Mutating a nanobody against Golgi SNAP receptor complex member 1

The target was an insect (Neoptera) Golgi SNAP receptor complex member 1, possibly a single domain of it.

Target sequence: MTDVVDLRKQARHLENEIDAKLVAFSKLGINTSARHVNADEIPLLDEEQVFENMASEIETLLSKLLFINERMSELQPNGAAMLHTMQRHKEILKDYKLEFNKIRNNFIARKDREDLLGSVRKEIE

Starting nanobody, numbered sequentially: QVQLVETGGGLVQPGGSLRLSCTASGFNFNGFEMTWYRQAPGKQRELVAVIVSSQTNPNYTDSVRGRFTISRDNTKNMVYLQMNSLKPEDTAVYYCNVHYDDSWGQGTQVTVSS

All structures and binding effects described here were computed, and none was measured.

Round 1 tested p.Phe32Glu in the nanobody's CDR1. The starting design had no reliable placement on the target, so Phe32 had no identifiable partner. Predicted binding was essentially unchanged. Placement stayed uncertain, and the start remained the running best.

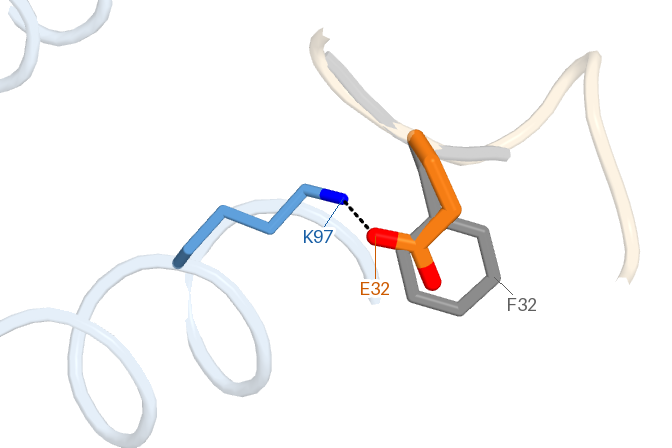
Binder p.Phe32Glu near target Lys97, with the old binder laid onto the new pose (old side chain gray, new orange, target residues blue). The close-ups each come from a single predicted structure, whose polar contacts are dashed; the text follows the consensus of the predictions, so the two can differ.

Round 2 tried p.Asn59Glu in CDR2, again with no known contacts for the old residue. The calculation disfavored it. No dependable pose emerged to explain why.

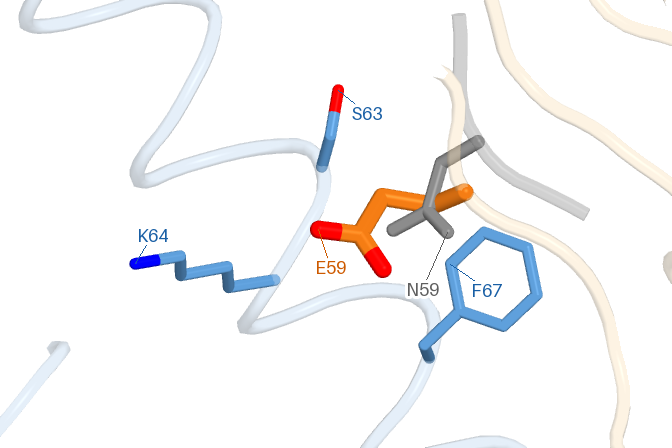
Binder p.Asn59Glu with target Ser63, Lys64 and Phe67.

Round 3 combined p.Val50Ile/p.Asn57Asp/p.Asn59Leu in CDR2 with p.His99Tyr in CDR3, all at positions without established contacts. This variant was predicted to bind more tightly and became the running best. In the pose that emerged, Ile50 lay against target Ser63 and Leu66, Leu59 against target Ser63, Lys64 and Phe67, and Tyr99 against target Lys97. Asp57 found no lasting partner. Covering a partly hydrophobic helix face probably helped, though no single mutation could be credited.

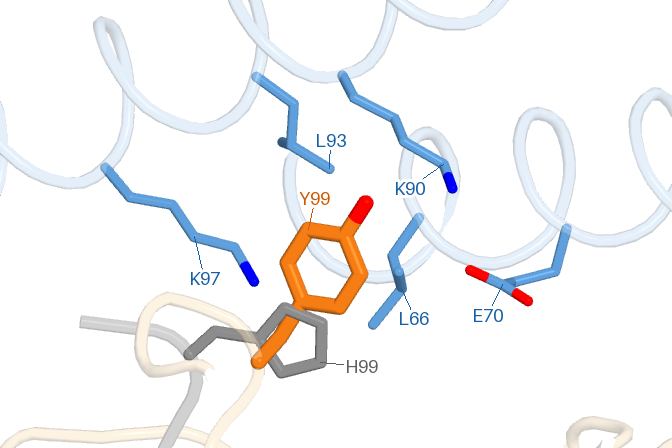
Binder p.His99Tyr with target Leu66, Leu93 and Lys97.

Round 4 introduced p.Gly31Arg/p.Leu59Asn/p.Tyr99His/p.Tyr100Asp. The Gly31 backbone had hydrogen-bonded to target Arg104, Leu59 and Tyr99 had made the contacts just described, and Tyr100 had grazed target Lys94. The set was disfavored by the calculation, and the pose became uncertain. Lost hydrophobic contact or repulsion between Arg31 and target Arg104 could each have contributed.

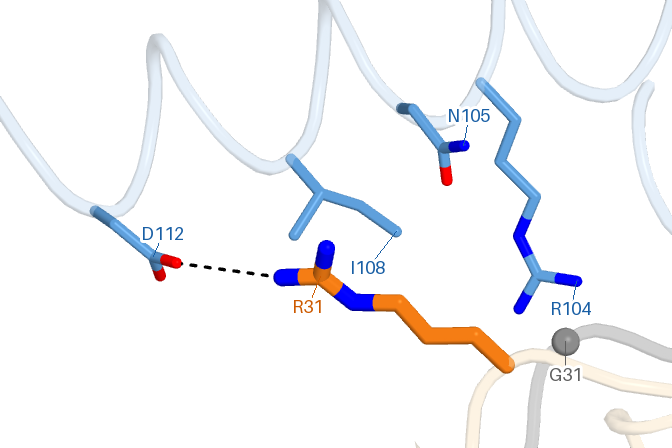
Binder p.Gly31Arg with target Arg104, Asn105 and Ile108.

Round 5 made p.Phe32Tyr/p.Glu33Asn, where Phe32 had rested on target Asn101 and Glu33 had formed a salt bridge with target Lys97. Weaker binding was predicted, with no trustworthy pose. Asparagine may have given up the charge pair without offering useful packing in return, but its effect was not isolated.

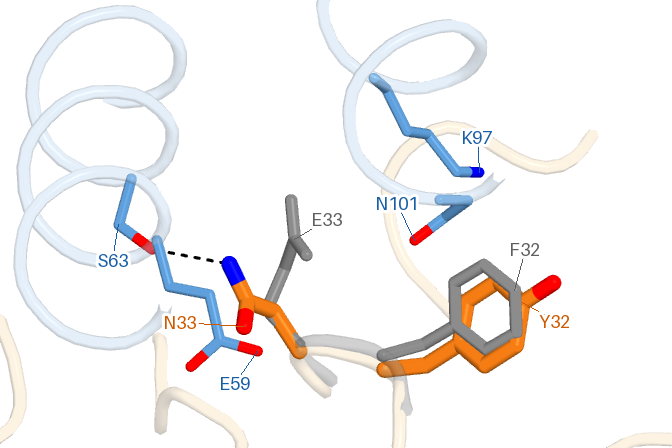
Binder p.Phe32Tyr/p.Glu33Asn with target Glu59, Ser63, Lys97 and Asn101.

Round 6 applied p.Phe32Ile/p.Ile50Val/p.Leu59Tyr/p.Tyr100Phe. Phe32 had touched target Asn101, Ile50 and Leu59 had covered the helix around target Ser63, and Tyr100 had brushed target Lys94. The calculation strongly disfavored the combination. No reliable placement remained, perhaps because shrinking one CDR2 side chain while enlarging another spoiled their joint fit.

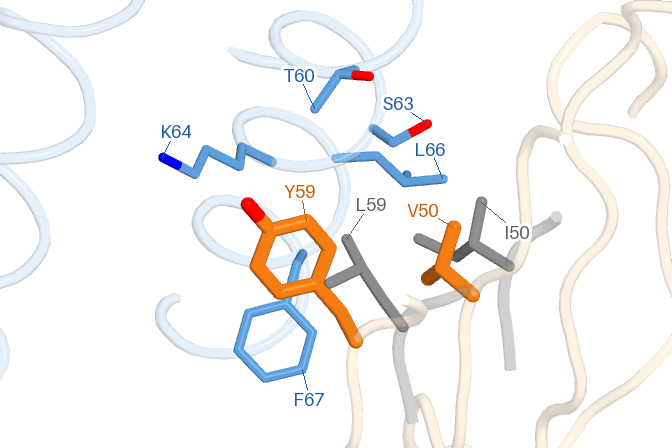
Binder p.Ile50Val/p.Leu59Tyr with target Ser63, Lys64, Leu66 and Phe67.

Round 7 tested p.Ile50Leu alone, at the residue lying against target Ser63 and Leu66. It was predicted to bind more weakly, and the pose was no longer well defined. Leucine matches isoleucine in size but branches farther from the backbone, so shape evidently mattered as well as hydrophobicity.

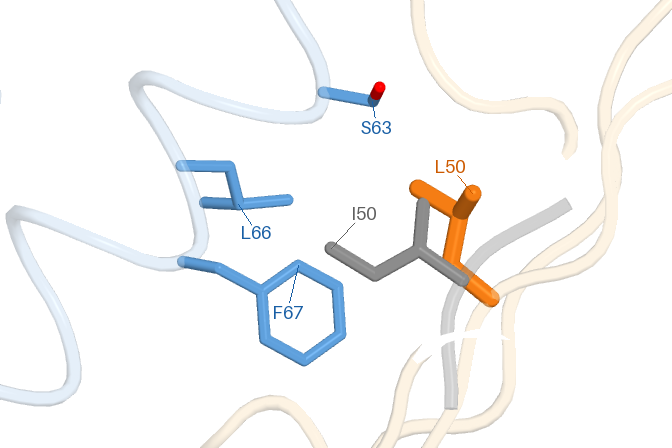
Binder p.Ile50Leu with target Ser63, Leu66 and Phe67.

Round 8 made p.Glu33Ile, replacing the salt-bridge partner of target Lys97. The calculation favored it, and it became the running best. Ile33 settled against target Glu59, Leu62 and Ser63. Elsewhere, framework Tyr37 gained a hydrogen bond to target Glu70, while Phe32 left target Asn101. Nonpolar packing apparently served this position better than an acid, which might also have been repelled by target Glu59.

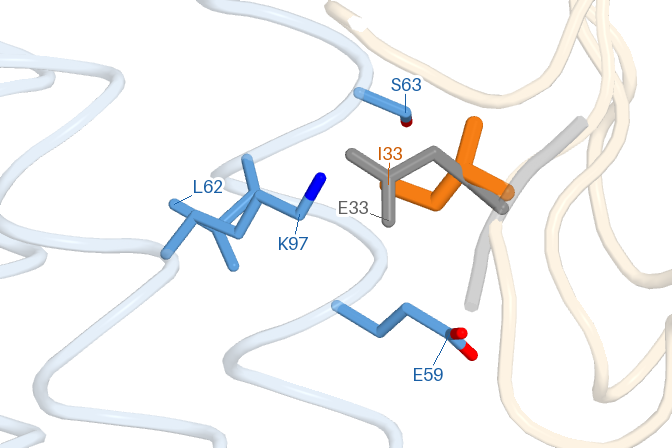
Binder p.Glu33Ile with target Glu59, Leu62, Ser63 and Lys97.

Round 9 tried p.Phe32Tyr/p.Ile33Pro. Phe32 had only skimmed target Glu59, whereas Ile33 had packed against target Glu59, Leu62 and Ser63. Predicted binding weakened. Tyr32 made slight contact with target Asn101, and Pro33 retained only target Glu59. Although Tyr99 picked up target Leu62, Tyr37 lost its hold on target Glu70. Proline's compact ring probably could not fill the space isoleucine had occupied, though the tyrosine may have contributed.

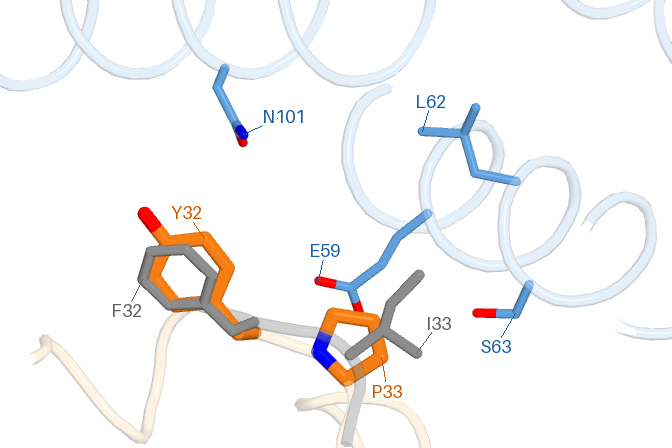
Binder p.Phe32Tyr/p.Ile33Pro with target Glu59, Leu62, Ser63 and Asn101.

Round 10 paired p.Leu59Tyr/p.Tyr100Phe. Leu59 had lain against target Ser63, Lys64 and Phe67, and Tyr100 by now against target Leu66 and Leu93. The pair was predicted to bind much more weakly. Tyr59 kept the same neighbors, but Phe100 moved to target Lys97, Leu98 and Asn101, and the Tyr37 hydrogen bond to target Glu70 disappeared. Two conservative-looking changes seemed to have shifted the fit, and their effects could not be separated.

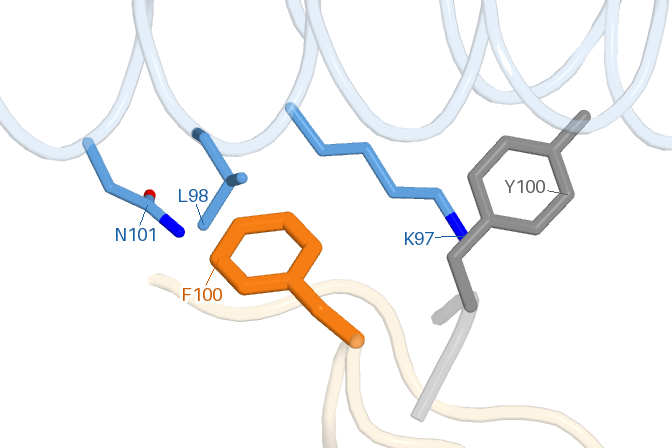
Binder p.Tyr100Phe with target Lys97, Leu98 and Asn101, the old binder laid onto the new pose.

Round 11 introduced p.Phe32Glu/p.Tyr99Asn. Phe32 had been marginally in contact with target Glu59, while Tyr99 had touched target Leu66 and Lys97, with a backbone hydrogen bond to the latter. Tighter binding was predicted, making this the running best. Glu32 formed a salt bridge with target Lys97, Asn99 kept only target Leu66, and Tyr100 lost contact with that leucine. The charge pair was a plausible source of the gain. The same glutamate had made no difference in round 1, perhaps because it needed the packing acquired since.

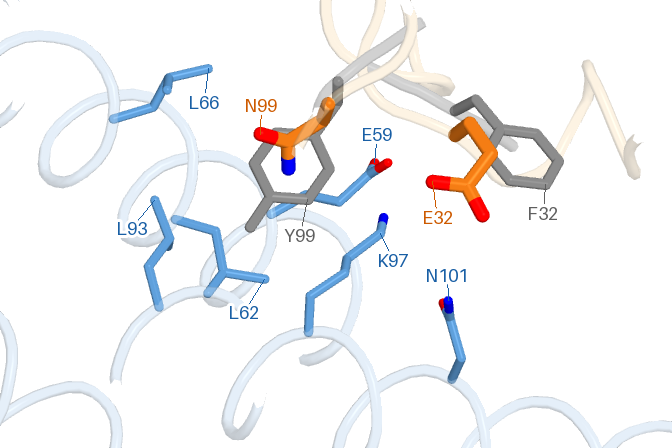
Binder p.Phe32Glu/p.Tyr99Asn with target Leu66, Leu93, Lys97 and Asn101.

Round 12 tested p.Gln55Asn/p.Asn99Tyr. Gln55 in CDR2 had no persistent partner, and Asn99 had touched target Leu66. The calculation was indifferent, so the running best stood. Asn55 stayed free, Tyr99 reached target Leu66, Leu93 and Lys97, and Tyr100 gained target Lys90. However, Ile33 lost target Ser63 and Leu59 lost target Phe67. These changes may have cancelled, and the tie hinted that Glu32 had mattered more than Asn99 in round 11.

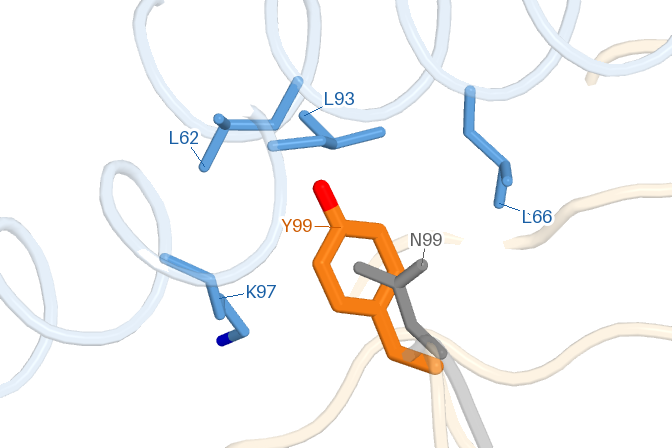
Binder p.Asn99Tyr with target Leu62, Leu66, Leu93 and Lys97.

Round 13 applied p.Glu32Asn/p.Ile33Leu/p.Leu59Asn/p.Tyr100Gly. Glu32 had paired with target Lys97, Ile33 had touched target Leu62 and Ser63, Leu59 had covered target Ser63, Lys64 and Phe67, and Tyr100 had rested on target Leu93 and Lys97. This variant was disfavored by the calculation. Leu33 preserved its packing, but Asn32 had no steady partner, Asn59 offered just a hydrogen bond to target Ser63, and Gly100 scarcely reached target Leu66. The Gly31 bond to target Arg104 also vanished. The new polar contact presumably could not repay the lost charge pair and packing.

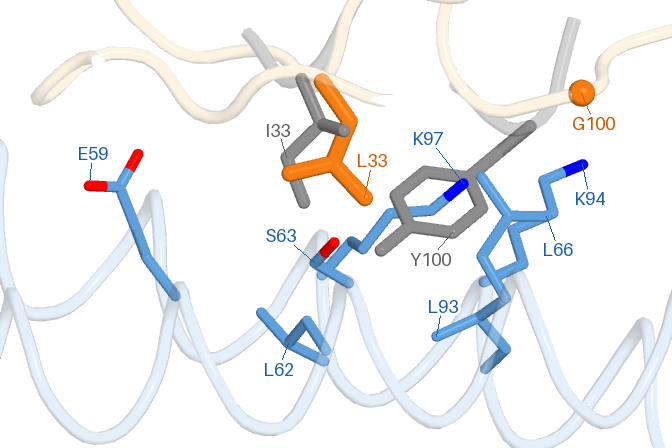
Binder p.Ile33Leu/p.Tyr100Gly with target Leu62, Ser63, Leu66, Leu93 and Lys97.

Round 14 combined p.Glu32Leu/p.Ser53Gly/p.Leu59Tyr/p.Tyr100Asp. Ser53 in CDR2 had hydrogen-bonded to target Glu59 through both backbone and side chain, and the other residues had the partners listed for round 13. Predicted binding fell sharply, and no credible pose survived. Removing an acid, a hydroxyl and an aromatic ring together probably cost too many anchors, and Tyr59 may have added to the damage.

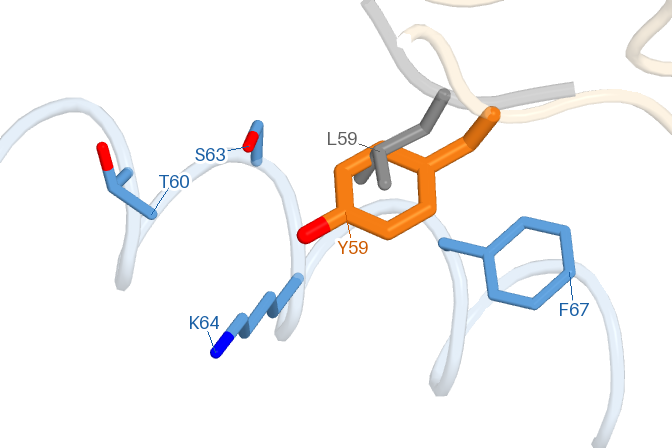
Binder p.Leu59Tyr with target Thr60, Ser63, Lys64 and Phe67.

Round 15 made p.Asn30Ser at a CDR1 position with no stable target contact. Predicted binding hardly moved, and the mutation was not kept. Ser30 was equally unengaged, as expected for a polar exchange outside the interface.

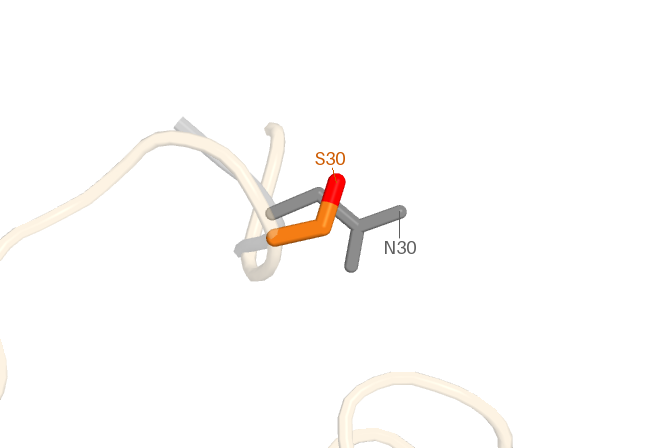
Binder p.Asn30Ser, with no target residue close enough to draw.

Round 16 tried p.Gly31Phe/p.Ile50Val/p.Asn99Tyr/p.Tyr100Gly. Gly31 had bonded to target Arg104, Ile50 had touched target Ser63, Leu66 and Phe67, Asn99 target Leu66, and Tyr100 target Leu93 and Lys97. The calculation disfavored the set. Phe31 kept the backbone bond and added target Ile108, Tyr99 spread over target Leu62, Leu66, Leu93 and Lys97, and framework Leu47 reached target Leu66. Yet Val50 lost that leucine, Gly100 had no steady contact, Ile33 left target Ser63, and Tyr37 released target Glu70. These losses apparently outweighed the additions.

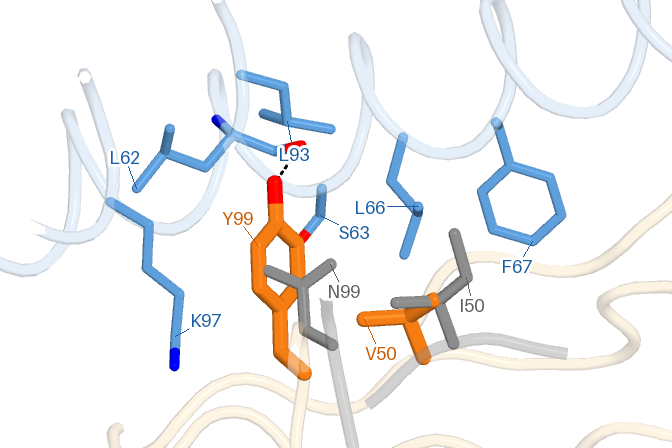
Binder p.Ile50Val/p.Asn99Tyr with target Leu62, Ser63, Leu66, Phe67, Leu93 and Lys97.

The best design overall came from round 11 and carried p.Phe32Glu/p.Glu33Ile/p.Val50Ile/p.Asn57Asp/p.Asn59Leu/p.His99Asn. It was strongly favored over the start by the calculation, although its modelled interface was only moderately certain.

Its sequence: QVQLVETGGGLVQPGGSLRLSCTASGFNFNGEIMTWYRQAPGKQRELVAIIVSSQTDPLYTDSVRGRFTISRDNTKNMVYLQMNSLKPEDTAVYYCNVNYDDSWGQGTQVTVSS

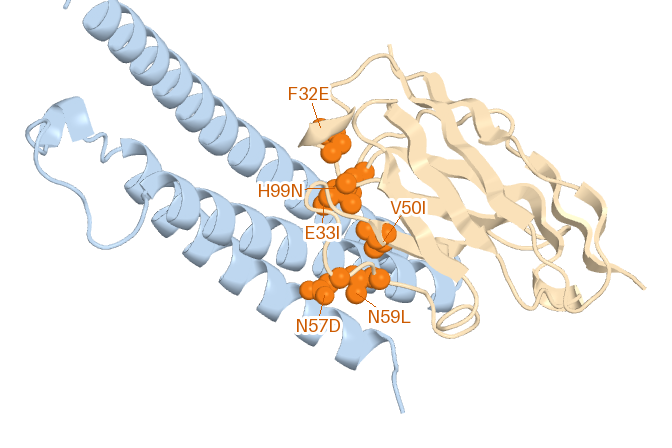
The whole final complex, with the target pale blue, the binder pale orange and side chains differing from the start as orange spheres.

For this target, the predictions favored branched hydrophobic side chains along the helix bearing target Leu62, Ser63, Leu66 and Phe67, supplied by binder Ile33, Ile50 and Leu59. On the other contacted helix, they favored binder Tyr100 against target Leu93 and Lys97, with an acid at binder position 32 to pair with that lysine. Binder position 99 accepted asparagine or tyrosine.

Polar contacts surrounded this packing: the binder's Gly31 backbone with target Arg104, binder Ser53 with target Glu59, binder Tyr37 with target Glu70, the binder's Leu47 backbone with target Glu74, and binder Asp102 with target Lys90. Binder Glu46 sat near the like-charged target Glu74, a possible liability that was never tested.

The predictions argued against leucine at binder position 50 and glutamate at 33 or 59. They also disfavored proline or asparagine at 33, valine at 50, asparagine or tyrosine at 59, and every tested replacement of Tyr100, although that evidence came only from combined mutations.